Researcher: The target is a helix-turn-helix transcriptional regulator from Bacillales.

Target sequence: MRKWAEVKTSIESISDDRKKELEYLVGIVTVIREKRKQLGWTQQELAEKAGLKQSAIARLEGAAAIPSSTTMFKVAIALGLKIKLVEQED

Starting nanobody binder: QVQLQESGGGLVQAGGSLRLSCAASGTIFSRNFEGWYRQAPGKEREFVAAIISPRILIYADSVKGRFTISRDNAKNTVYLQMNSLKPEDTAVYYCAVYEYGKGPGDVTKYWGQGTQVTVSS

Predicted complex (target, then binder):
């Protein structure tokens, strides 16, 4: 499992667009972690509800790697979250 | 130095609407996360909605389709439009702005004082 420092180093060797994508993912992960804790669920319990292995939740919440879109959506669904992409208006 | 001030709360009948505003004063160098949370009596604070830099919107399932989060960059203000309100939406609503640093644990969180929303049946 990659540590945050290793992911951050990869970001700095990559384009500015890639850095922005990872910043968005950190924001989503923050909501996911907060929601899981608010529900009183362990990472194992969230994994079971999302149809994932506990290790996938640990990697997601630790920002150790960029999760697949499938993983992110399964977790959001299990937590009762809806994610929308919108055109920037401001 | 940064202060967040919520407004727009109040008493409303079920089925009604309210629009909450969160105005920021002071300097926030990066607005990575802007959101709304709520806390009902005897319950823990729960997530309602957020804007993440500004192309991603996240909603709790319980409010999807009824609540809309938006931002007015010129006024440095975040809004929560709440339609089709239910008694279950009764809570103190808090505005939050997070600034992320260089690592995942490097987060500065700014919170408002809260505004009461009461939905009568």
């Amino acid at each position: 499992m990659r540590k945050w420092a290793e992911v951050k180093t990869s970001i700095e060797s990559i384009s500015d667009d890639r850095k922005k994508e990872l910043e968005y993912l950190v924001g989503i992960v923050t909501v996911i972690r907060e929601k899981r804790k608010q529900l009183g669920w362990t990472q194992q319990e969230l994994a079971e509800k999302a149809g994932l292995k506990q290790s996938a939740i640990a990697r997601l919440e630790g920002a150790a790697a960029i999760p697949s879109s499938t993983t992110m959506f399964k977790v959001a669904i299990a937590l009762g979250l809806k994610i929308k992409l919108v055109e920037q208006e401001d | 130095q940064v202060q967040l001030q919520e407004s727009g709360g109040g008493l409303v009948q079920a089925g009604g609407s309210l629009r909450l505003s969160c105005a920021a004063s002071g300097t926030i160098f990066s607005r990575n996360f802007e959101g709304w949370y709520r806390q009902a009596p005897g319950k823990e604070r729960e997530f309602v909605a957020a804007i993440i830099s500004p192309r991603i919107l996240i909603y709790a399932d319980s409010v999807k389709g009824r609540f809309t989060i938006s931002r007015d960059n010129a006024k440095n203000t975040v809004y929560l439009q709440m339609n089709s309100l239910k008694p279950e939406d009764t809570a103190v609503y808090y505005c939050a702005v997070y600034e992320y640093g260089k690592g995942p644990g490097d987060v500065t969180k700014y919170w408002g004082q809260g505004t009461q929303v009461t939905v009568s049946s």

Modeller: All structures and binding outcomes here are computed predictions, not measurements.

Researcher: Weaker or stronger: the binder with I58Y?

Modeller: Weaker, by prediction. In the binder's CDR2, I58 nestles among target I28, V31, L81 and I83. The mutant cannot be placed reliably, but tyrosine may be too large and polar for that hydrophobic patch. The starting design remains the reference.

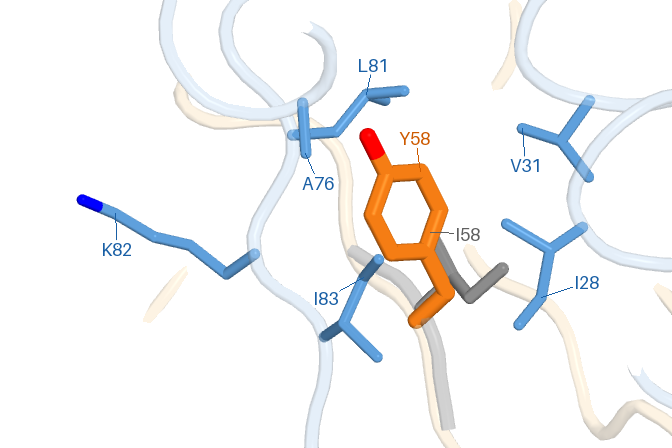
I58Y laid onto the reference pose near target I28, V31, L81 and I83, with the old side chain gray, the new one orange and target residues blue. The close-ups each come from a single predicted structure, whose polar contacts are dashed; the text follows the consensus of the predictions, so the two can differ.

Researcher: Would Y100Q compromise the binder's hold?

Modeller: Unlikely; the predicted hold stays about the same, and the edit is left out. CDR3's Y100 lies against target V26 and G27 and hydrogen-bonds to T30. Glutamine's placement is uncertain, but those contacts seem dispensable in this design.

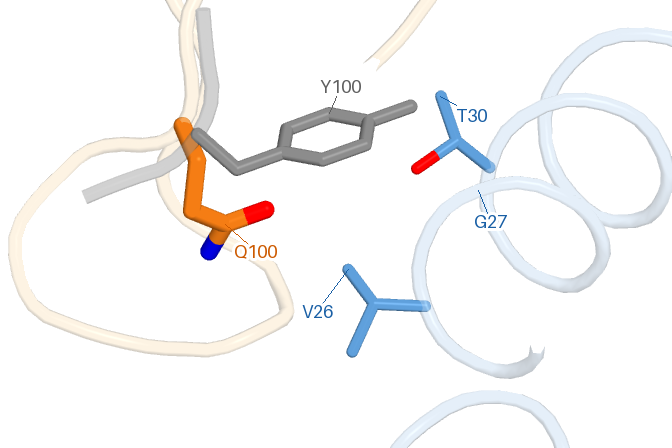
Y100Q beside target V26, G27 and T30.

Researcher: How does binding shift, if at all, with Y100N?

Modeller: It shows no real predicted shift, so the reference stands. Asparagine gives up the tyrosine's contacts and only grazes target E23 and V26, while binder P54 loses target Q88. The contacts don't explain why this costs so little.

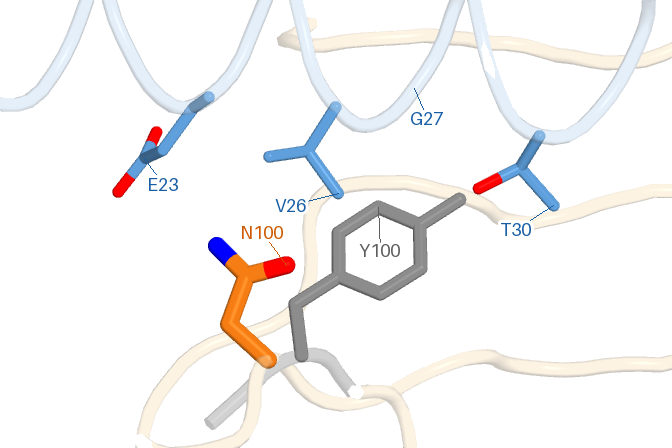
Y100N beside target E23, V26, G27 and T30.

Researcher: Would N32G strengthen the grip?

Modeller: No, modelled binding stays roughly where it was, and N32 stays. This CDR1 residue only brushes target E23, so there may be little to lose, though the mutant's pose is unresolved.

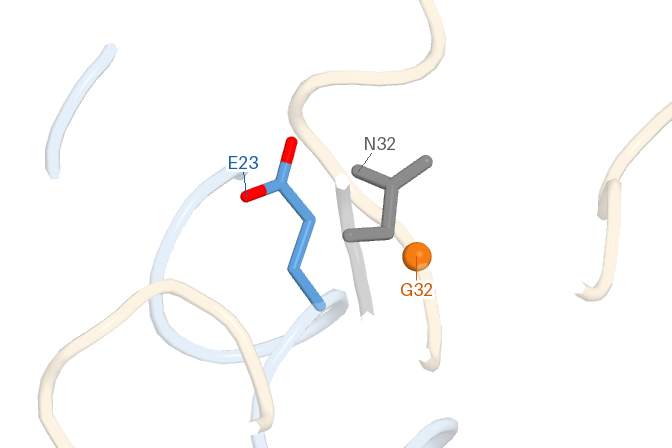
N32G near target E23.

Researcher: After Y98R, does binding go down?

Modeller: No, it is predicted to stay about level. CDR3's Y98 rests on target T30 and E34, hydrogen-bonding to the latter. Arginine could in principle pair with that glutamate, but no dependable pose shows it. The reference is unchanged.

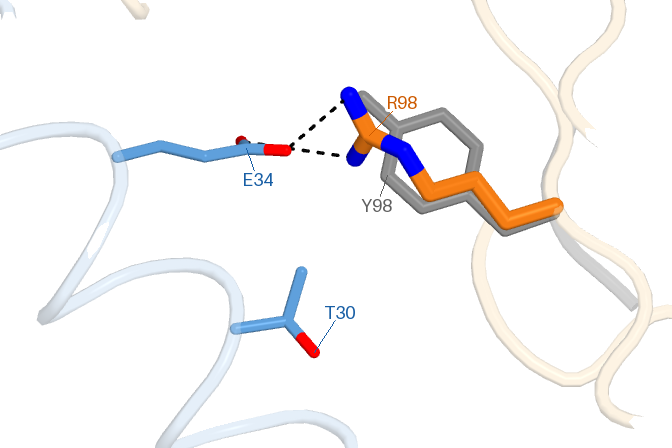
Y98R beside target T30 and E34.

Researcher: What does I52P do to affinity?

Modeller: It raises predicted affinity greatly, and this mutant becomes the reference. CDR2's I52 touches target Y24, G27 and I28; proline keeps the last two. Elsewhere, binder R31 gains packing and a salt bridge with target E23, and binder F33 reaches target G27. Binder I56 and Y100 lose target Y24 and G27, respectively. The compact, rigid proline may shape the loop so that the binder sits better against this helix.

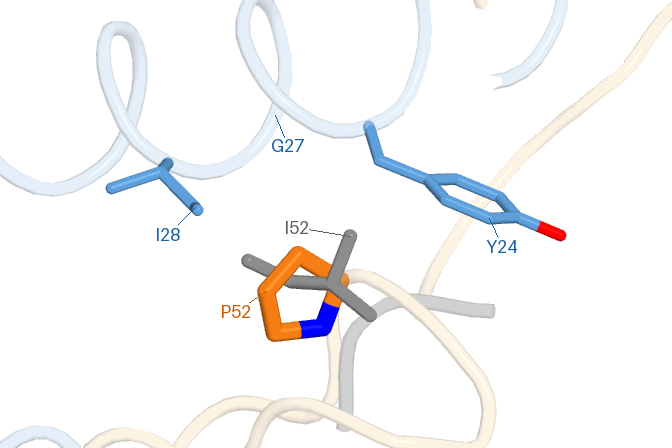
I52P beside target Y24, G27 and I28.

Researcher: Weaker or stronger with L57F?

Modeller: Far weaker in the prediction, so it is dropped. Binder L57 makes a backbone hydrogen bond with K84 on the target's strand and leans on neighbouring V86. The mutant has no trustworthy pose; perhaps the aromatic ring fits there less well than leucine.

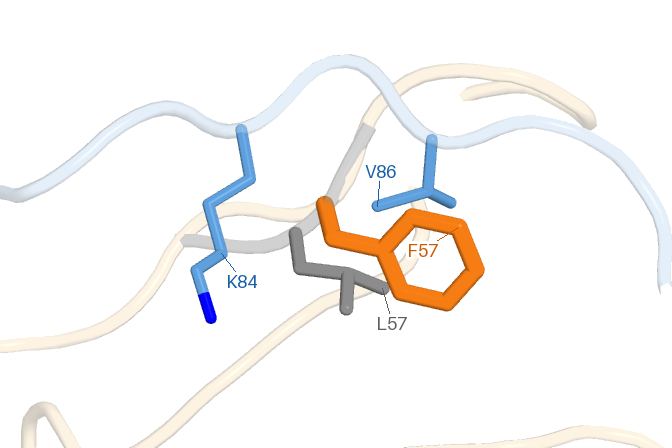
L57F beside target K84 and V86.

Researcher: Would Y100N compromise the hold now that the binder carries P52?

Modeller: Yes, the predicted hold is much weaker, so Y100 stays. In this reference, the tyrosine hydrogen-bonds to target E23's backbone and presses against E23 and V26, which asparagine hardly reaches. The same edit is neutral in the starting design, suggesting that P52 makes the binder depend more on this long side chain.

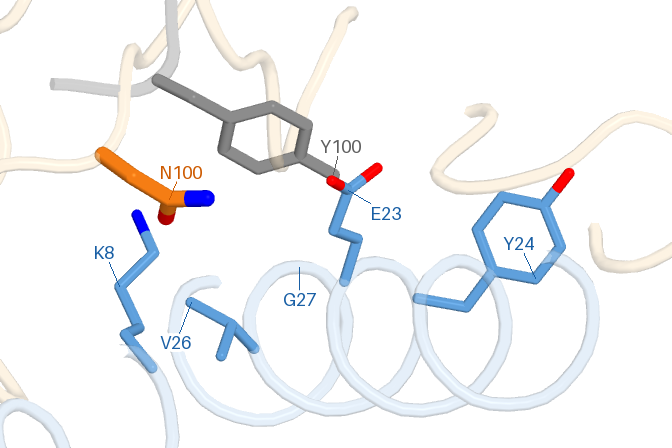
Y100N near target E23, Y24, V26 and G27.

Researcher: How does binding shift with S53I?

Modeller: Sharply downward, as computed, and the edit is discarded. Either residue at this CDR2 position touches target Y24. With isoleucine, however, binder P54 loses target Y24 and binder I56 loses target I28, although binder Y100 regains target G27. The branched side chain may push its neighbours out of place.

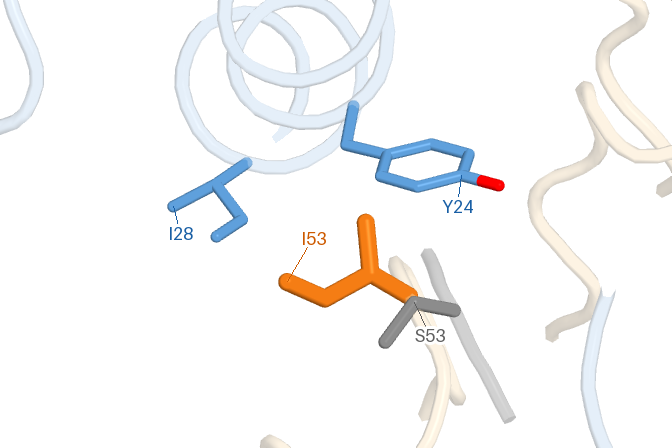
S53I beside target Y24 and I28.

Researcher: Would R31P strengthen the grip?

Modeller: No, it weakens the modelled grip, so R31 stays. This CDR1 arginine lies against target E23, forms a salt bridge with it and hydrogen-bonds to target Y24. Proline makes no lasting contact, and losing those polar interactions plausibly accounts for the drop.

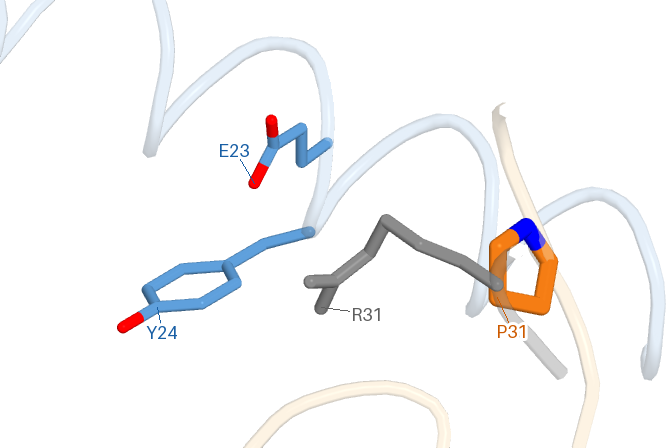
R31P near target E23 and Y24.

Researcher: After R31K+Y59W, does binding go down?

Modeller: Yes, predicted binding falls, and neither edit is kept. Lysine preserves the charge but sustains none of arginine's contacts. In CDR2, W59 keeps the backbone bond to target K82 and adds contact with K84. Binder Y100 and P104 gain target G27 and A63, respectively, while binder F47 loses a backbone hydrogen bond to target Q38. The lost salt bridge may matter, but the edits' effects cannot be separated.

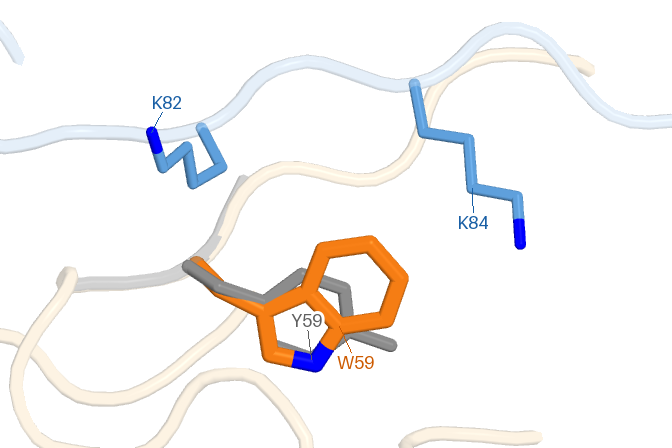
Y59W beside target K82 and K84.

Researcher: What does L57P do to affinity?

Modeller: It greatly reduces expected affinity, so leucine stays. The mutant's pose is uncertain, but proline lacks a backbone NH and suits strands poorly. It could disrupt both the pairing with target K84 and the packing against V86.

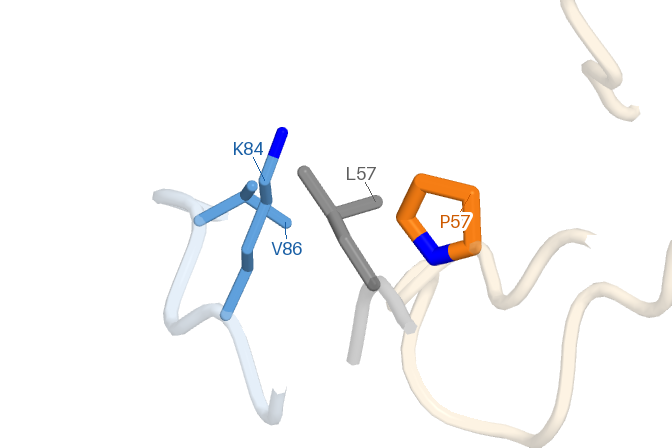
L57P beside target K84 and V86.

Researcher: Weaker or stronger with R55F?

Modeller: Stronger, by prediction, and it joins I52P in the reference. CDR2's R55 bonds backbone to backbone with target V86 and touches Q88. Phenylalanine keeps that bond and lies against target Y24 instead, while binder I56 gains target L85. Contact between the two aromatic side chains may supply the benefit.

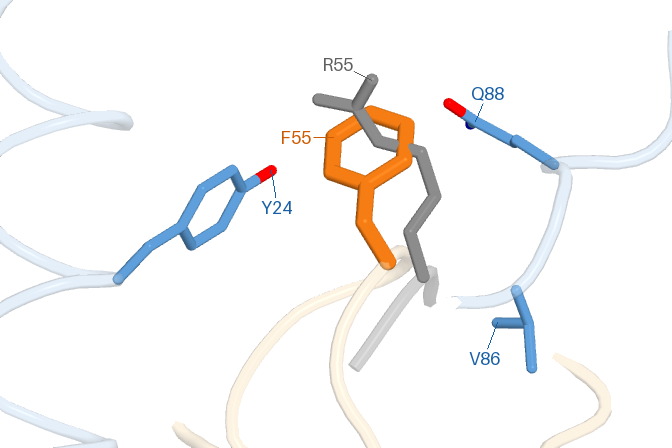
R55F among target Y24, V86 and Q88.

Researcher: Would R31K+I56F compromise the hold?

Modeller: Yes, the computed hold is far weaker, and both are dropped. Lysine again loses the salt bridge to target E23. In CDR2, F56 touches target I28 and L85 just as isoleucine does, though its bulk might strain the fit. Either edit could be responsible.

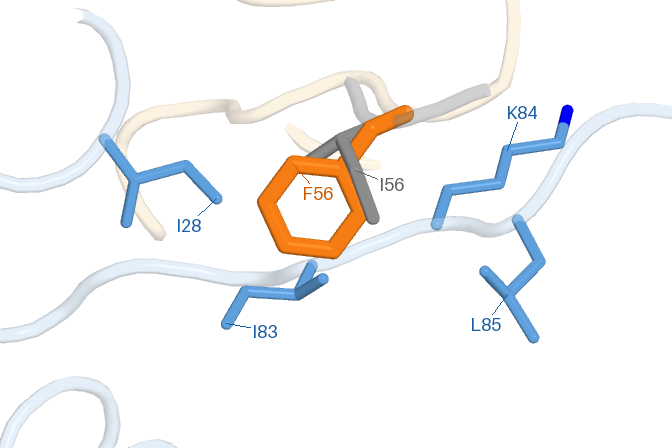
I56F near target I28 and L85.

Researcher: How does binding shift with L57A+I58Y?

Modeller: Steeply downward in the prediction, so the reference stands. Alanine shortens the side chain that meets target V86, while tyrosine may crowd target V31 and L81, where binder I58 sits. Without a reliable pose, both explanations are tentative.

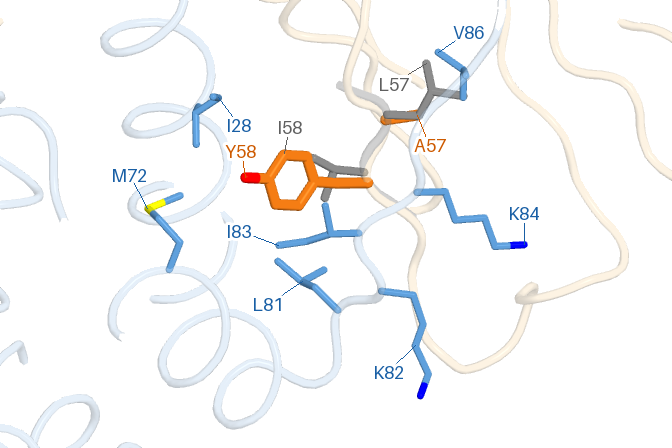
L57A+I58Y near target I28, L81, K84 and V86.

Researcher: Would F55L+I56V strengthen the grip?

Modeller: No, the predicted grip weakens, and the pair is set aside. Binder L55 retains contact with target Y24 and the backbone bond to V86, and also touches Q88. Binder V56 keeps target I28 but loses L85. Two smaller side chains may fill the space less well, though neither is tested alone.

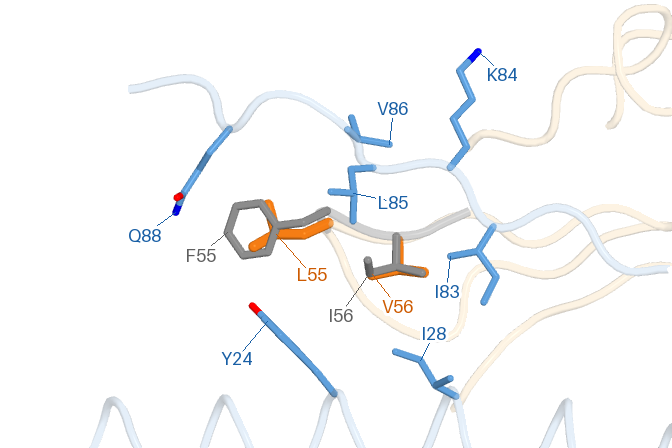
F55L+I56V near target Y24, I28, L85, V86 and Q88.

Researcher: After I56V+P104I, does binding go down?

Modeller: No, modelled binding goes up instead, and both edits enter the reference. Valine again keeps target I28 and loses L85. In CDR3, P104 has no persistent contact, whereas isoleucine reaches target I11. That added hydrophobic contact may help, but the gain belongs to the pair.

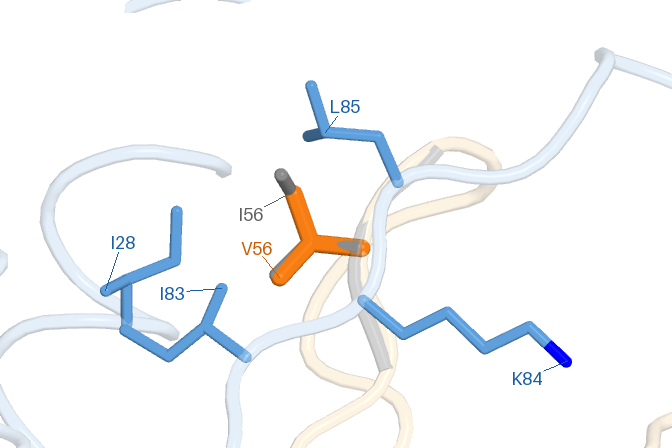
I56V near target I28 and L85.

Researcher: Which design is best overall?

Modeller: The binder with I52P+R55F+I56V+P104I. It is predicted to bind far better than the starting design, and its interface is modelled with confidence.

Final sequence: QVQLQESGGGLVQAGGSLRLSCAASGTIFSRNFEGWYRQAPGKEREFVAAIPSPFVLIYADSVKGRFTISRDNAKNTVYLQMNSLKPEDTAVYYCAVYEYGKGIGDVTKYWGQGTQVTVSS

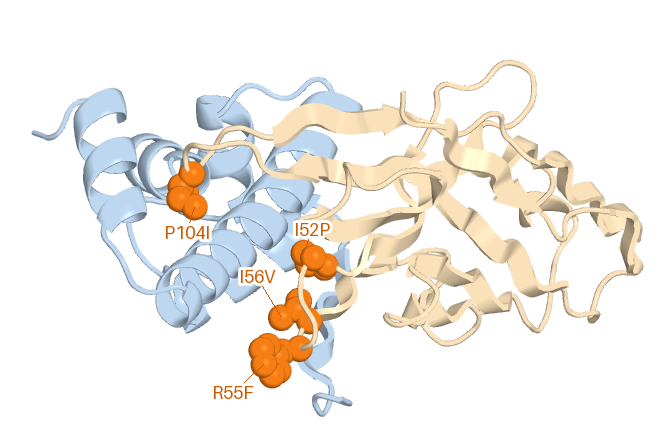
The final complex, with the target pale blue, the binder pale orange and side chains that differ from the start as orange spheres.

Researcher: What does this target want from a binder?

Modeller: The predictions favor backbone pairing along its strand combined with close packing against its helix. Binder F55, L57, Y59 and D61 pair with target V86, K84, K82 and G80, respectively. Alongside, they favor proline at binder 52 against target G27 and I28, a small serine at 53 and an aromatic ring at 55 by target Y24, and medium aliphatic side chains at 56 to 58.

Around that core, they favor binder R31 for its salt bridge to target E23 and, once P52 is present, Y100 for its reach to the same residue's backbone. Hydrophobic I104 against target I11 is favored in combination with V56. Binder Y37, Y98 and K109 supply polar contacts to target E34, although the starting design tolerates arginine at 98.

The predictions argue against proline or phenylalanine at binder 57, tyrosine at 58, isoleucine at 53 and giving up R31. They also caution that an edit tolerated in one reference can be costly in the next.